# Shaping a nanobody against an ANTAR domain-containing protein

The target, an ANTAR domain-containing protein from Cryobacterium: MCGACGATVYPDPVMGNEHTLRNRILVAQTVSAVYAGLPGAPRISALAAGWSVTSATGSISLCQTVADIWRALPVGSASVLQQALEMRALAEEPSGLSVRVVALGLDLTRQRLLAGTPR

The starting nanobody: QVQLVESGGGLVQAGDSLRLSCAASGRTIILYDMGWFRQAPGKERERVASIGPYPGRTDYADSVKGRFTISRDNAKRTLYLQMNTLKPEDTAVYYCAASKNGEIDYWGQGTQVTVSS

The site examined was largely helical. It mixed hydrophobic target residues (L90, A103, L104, L106, L114) with charged and polar ones (Q82, E86, R100, D107, R110), bordered by loop residues such as P13, V14 and E92. Positions are numbered sequentially along each chain, not by an antibody scheme.

All structures and binding outcomes here are computed predictions, with no measured affinities behind them. Each round altered the working design, the best so far, and was compared with it. The starting nanobody had no reliable modelled position on the target.

## Round 1: Position 31

Changing L to V at position 31, in CDR1, improved predicted binding. The nanobody now took up a defined position, with V31 resting against the target's E86, L90 and L106 and its backbone hydrogen-bonding to R110. The shorter side chain may have fitted this partly hydrophobic patch more easily than leucine. V31 entered the working design.

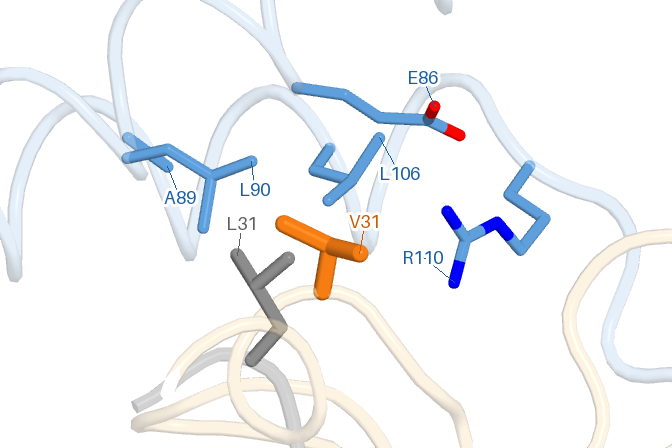
L to V at position 31 near target E86, L90, L106 and R110, with the old side chain gray, the new one orange and target residues blue. Here and below, any dashes link polar atoms that lie close in one sampled model; the text counts only contacts that most of the models share.

## Round 2: Position 33

With D to W at position 33, in CDR1, the nanobody was predicted to bind far worse. D33 had formed a salt bridge with the target's R110 and touched L114, although it lay near the like-charged D107. The variant could not be placed reliably. Losing the charge pair, adding a bulky ring, or both could have been responsible, and D33 stayed.

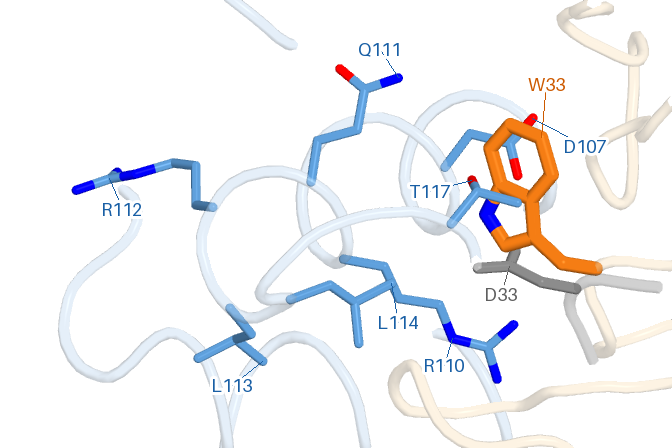
D to W at position 33, with target D107, R110 and L114.

## Round 3: Position 32

Substituting Y to P at position 32, also in CDR1, sharply reduced predicted binding. Y32 had only grazed the target's R110, so lost contact hardly explained why the variant had no dependable placement. Proline restricts the backbone and may have distorted the loop between V31 and D33. Tyrosine was retained.

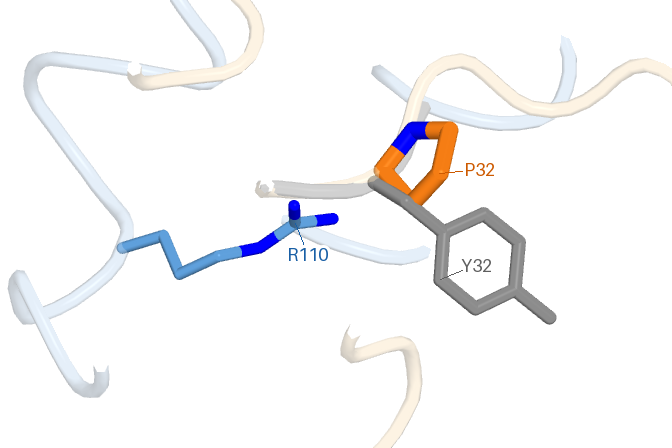
Y to P at position 32, laid onto the earlier design's pose beside target R110.

## Round 4: Positions 28 and 53

Combining T to Y at position 28 (CDR1) with P to D at position 53 (CDR2) gave what was expected to be a much weaker binder. T28 had brushed the target's L90, while P53 had lain against L106 and D107. No convincing complex emerged for the variant. An aspartate beside D107 could have been repelled, but the two substitutions could not be judged separately, and both were dropped.

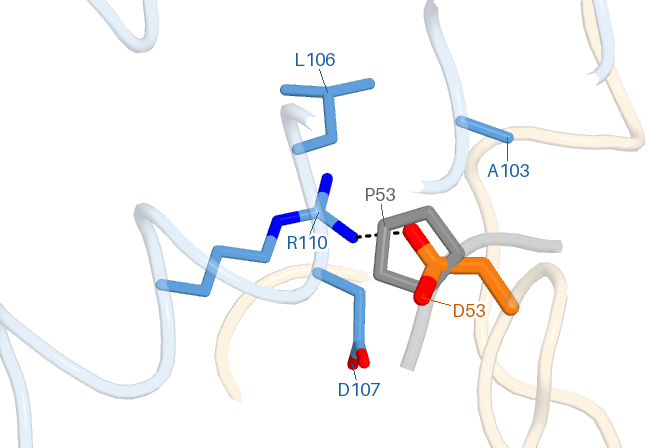
P to D at position 53, with target A103, L106, D107 and R110.

## Round 5: Positions 35 and 52

Predicted binding was reduced by G to Y at position 35 (CDR1) together with G to A at position 52 (CDR2). G35 had skimmed the target's L114, and G52 its D107 and R112. Y35 found no consistent partner, whereas A52 pressed against D107.

The nanobody shifted, gaining contact between its R57 and target Q111 and a hydrogen bond from its N101 to target Q82, while its I104 left target L114. Added bulk at either position may have displaced it. Both glycines stayed.

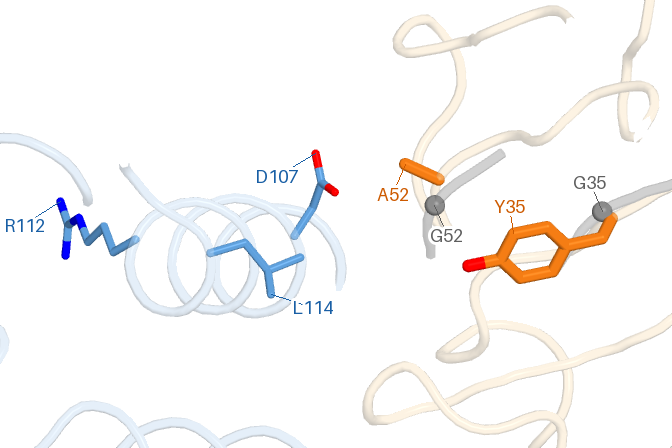
G to A at position 52 and G to Y at position 35, with target D107, R112 and L114.

## Round 6: Position 57

The variant carrying R to P at position 57, in CDR2, was predicted to bind worse. R57 had leaned on the target's D107 and made a backbone hydrogen bond to R112, but with proline the binding mode became uncertain. Proline lacks a backbone NH and limits loop geometry, either of which might have mattered. The substitution was discarded.

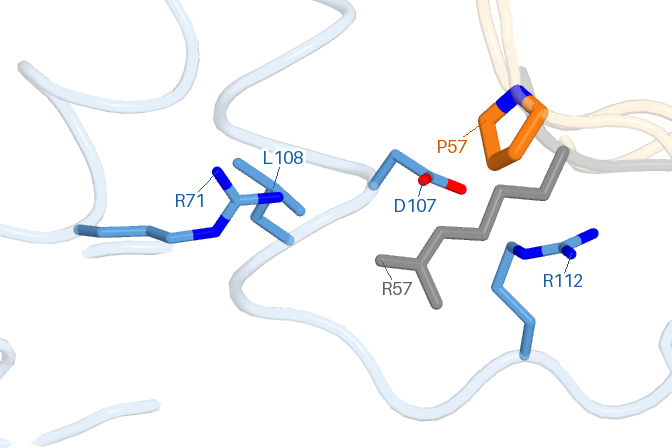
R to P at position 57, with target D107, L108 and R112.

## Round 7: Position 55

P to E at position 55, in CDR2, produced what was expected to be a stronger binder. P55 had made no lasting target contact, while E55 just reached the target's R100, suggesting a favorable attraction between opposite charges.

The nanobody also moved. Its N101 gained a hydrogen bond to target Q82, its R27 lost one to the backbone of target E92, and its I104 parted from target L114. The benefit therefore need not have been wholly local. E55 was carried forward.

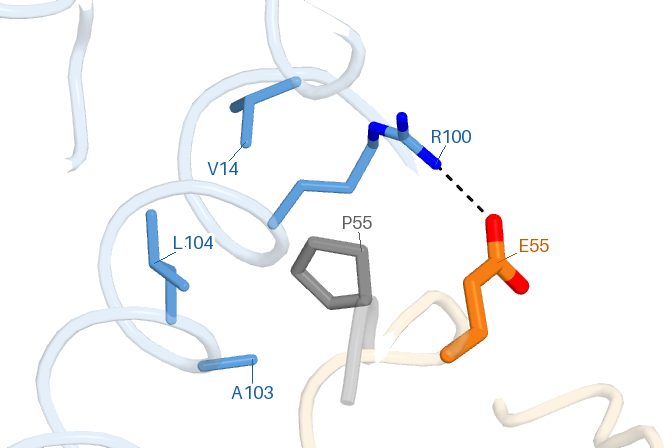
P to E at position 55, with target V14, R100, A103 and L104.

## Round 8: Position 53

Predicted binding was reduced after P to M at position 53. Proline had contacted the target's A103, L106 and D107, and methionine kept only the first two. Three other interactions disappeared: binder V31 with target L106, the salt bridge from binder D33 to target R110, and binder Y54 with target L104. The longer side chain probably held its neighbors away from the surface, and P53 remained.

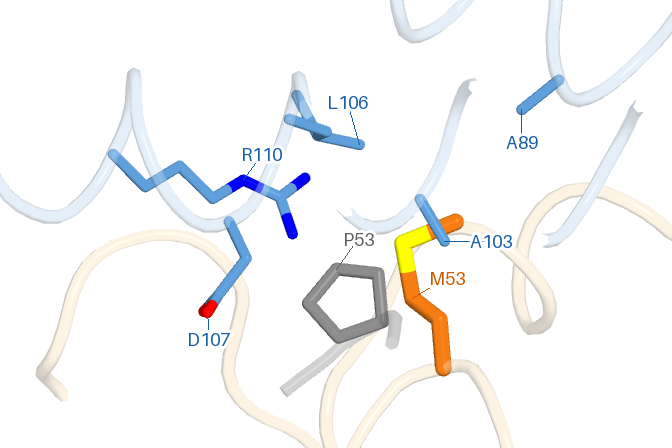
P to M at position 53, with target A103, L106, D107 and R110.

## Round 9: Position 57

With R to I at position 57, the nanobody was predicted to bind better. Isoleucine lay against the target's D107, as arginine had, so that contact did not require a positive charge. Elsewhere, binder R27 regained its hydrogen bond to the backbone of target E92. The local contacts did not explain the gain, though isoleucine, unlike proline, preserved an ordinary backbone. I57 joined the working design.

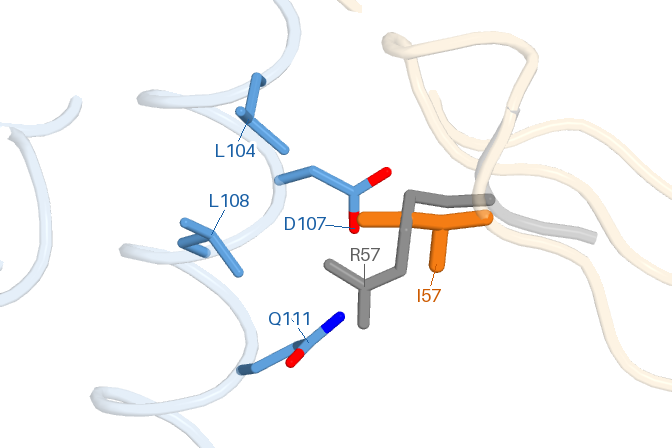
R to I at position 57, with target L104, D107, L108 and Q111.

## Round 10: Position 28

T to W at position 28 greatly reduced predicted binding. Tryptophan packed against the target's L90, which threonine had touched only lightly, so the contacts offered no explanation for the loss. A large aromatic ring may have been awkward for CDR1, consistent with the tyrosine in round 4, although that was not tested alone. T28 was kept.

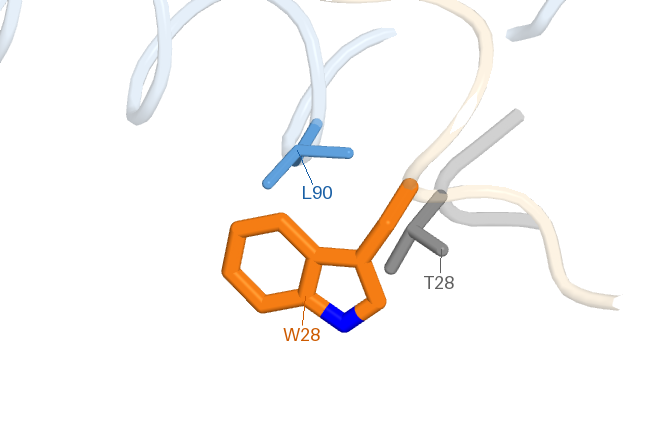
T to W at position 28, beside target L90.

## Round 11: Positions 53 and 54

Two substitutions in CDR2, P to A at position 53 and Y to F at position 54, together improved predicted binding. A53 kept proline's contact with the target's A103 but gave up its packing against L106 and D107. F54 retained tyrosine's contacts with target V14, A103 and L104 and added P13 and R100. Both new residues made backbone hydrogen bonds to D107, and binder I57 reached target L104.

Replacing proline freed a backbone NH, while removing the tyrosine hydroxyl may have suited the hydrophobic patch. Neither substitution could be credited alone, and both entered the working design.

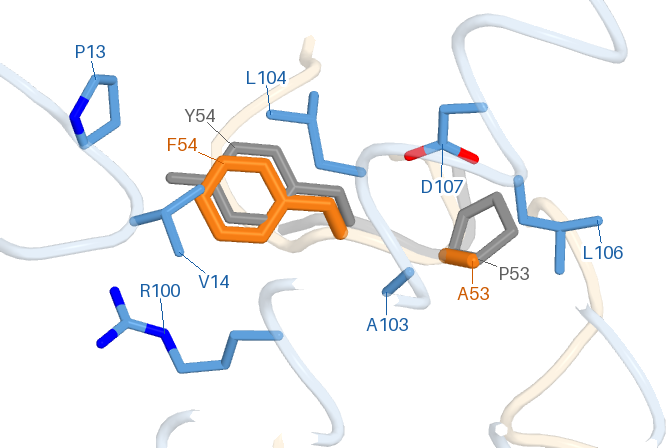
P to A at position 53 and Y to F at position 54, with target P13, V14, R100, A103, L104 and D107.

## Round 12: Position 55

The reversal, E to P at position 55, was expected to make a weaker binder. By this stage E55 formed a salt bridge with the target's R100, whereas proline again had no consistent partner. A new contact between binder K100 and target E86 evidently did not compensate. The result supported a role for the charge pair, and E55 stayed.

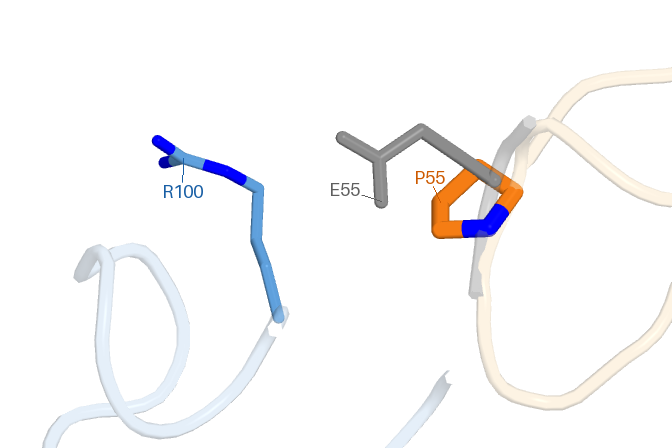
E to P at position 55, beside target R100.

## Round 13: Position 53

After A to L at position 53, the nanobody was predicted to bind much worse. Leucine kept the contact with target A103 and the backbone hydrogen bond to D107, and also reached L106. However, the nanobody shifted: its V31 lost target L106, while its S50, S99 and I104 met target L114. Like methionine, leucine seemed to claim L106 at the expense of V31. Alanine was retained.

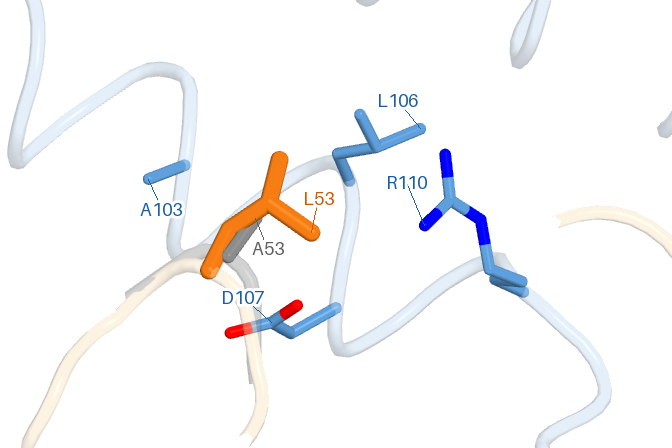
A to L at position 53, with target A103, L106, D107 and R110.

## Round 14: Position 55

Predicted binding was severely reduced by E to D at position 55. Glutamate had paired with the target's R100, but the aspartate variant had no reliable placement despite carrying the same charge. Being one methylene shorter, it may have fallen short of R100. Reach alone could not explain why the loss exceeded that with proline, so loop shape may also have mattered. E55 remained.

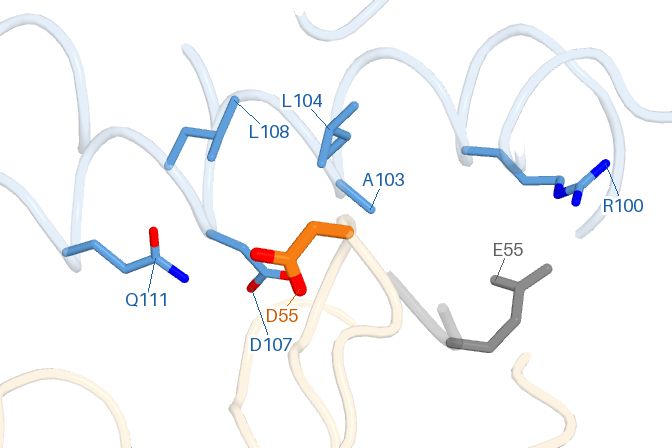
E to D at position 55, laid onto the earlier design's pose near target R100, A103, L104 and D107.

## Round 15: Position 52

G to S at position 52 gave a design expected to be a far weaker binder. G52 had only brushed the target's D107, yet serine left the complex poorly defined. The position may have needed glycine's small size or backbone freedom, which would also fit the paired substitution in round 5. Glycine stayed.

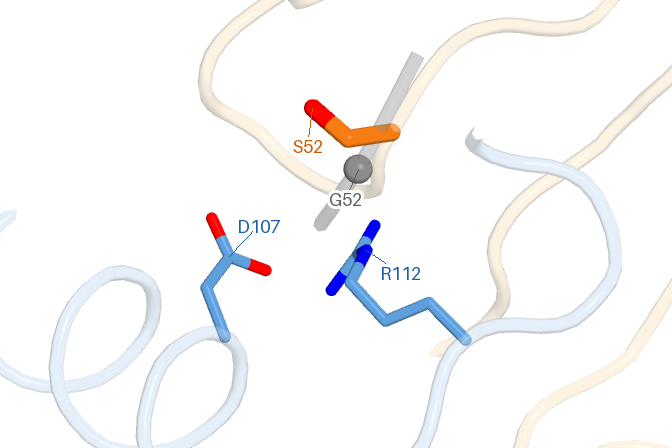
G to S at position 52, with target D107 and R112.

## Round 16: Position 53

With A to K at position 53, predicted binding was greatly reduced. A53 had touched the target's A103 and hydrogen-bonded through its backbone to D107, while the lysine variant found no dependable position. Although its charge complemented D107, lysine was probably too long for this space and may have been repelled by target R110. It was not kept.

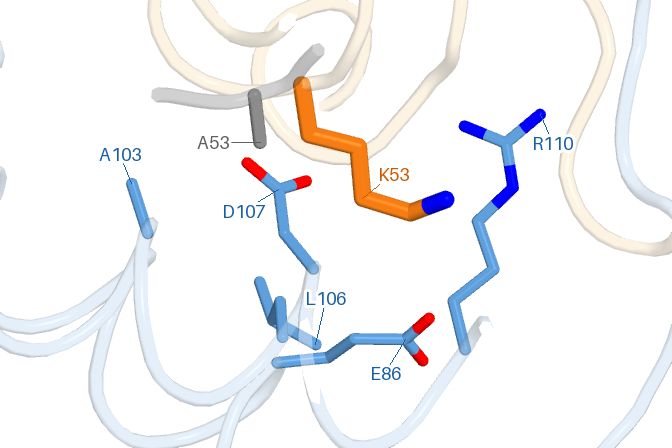
A to K at position 53, with target E86, A103, L106, D107 and R110.

## What the target favors

The best design was the one from round 11, carrying V31, A53, F54, E55 and I57. It had a confidently modelled interface and was predicted to bind far better than the starting nanobody.

Its sequence: QVQLVESGGGLVQAGDSLRLSCAASGRTIIVYDMGWFRQAPGKERERVASIGAFEGITDYADSVKGRFTISRDNAKRTLYLQMNTLKPEDTAVYYCAASKNGEIDYWGQGTQVTVSS

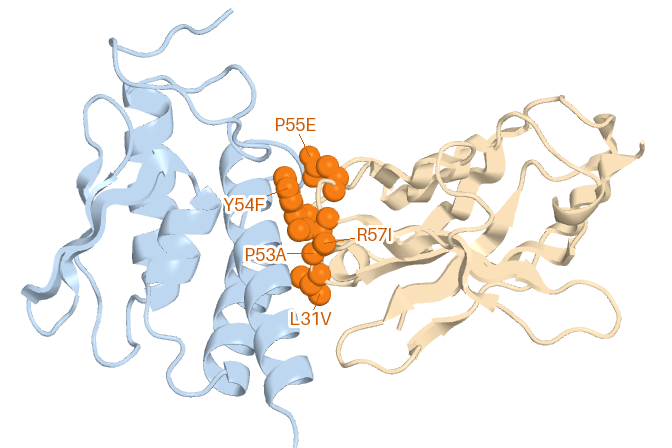
The final complex, with the target pale blue, the binder pale orange and side chains that differ from the start as orange spheres.

In CDR1, the predictions favored compact, hydrophobic V31 against target E86, L90 and L106, and acidic D33 paired with target R110. Binder R27, T28 and I30 also covered L90, with R27 hydrogen-bonding to the backbones of L90 and E92. In CDR3, which was never varied, K100 formed a salt bridge with target E86 and contacted R110, while N101 hydrogen-bonded to target Q82.

In CDR2, they favored glycine at 52 and a small residue at 53, followed by phenylalanine at 54 against target P13, V14, R100, A103 and L104. The backbones of 53 and 54 engaged target D107. Position 55 did best with glutamate facing target R100, and position 57 with isoleucine against target L104 and D107.

The predictions disfavored large aromatics at binder positions 28 and 33, proline at 32, 55 and 57, serine at 52, long side chains at 53 and aspartate at 55. Extra contact at one position was no guarantee of better predicted binding, especially when neighboring residues lost theirs.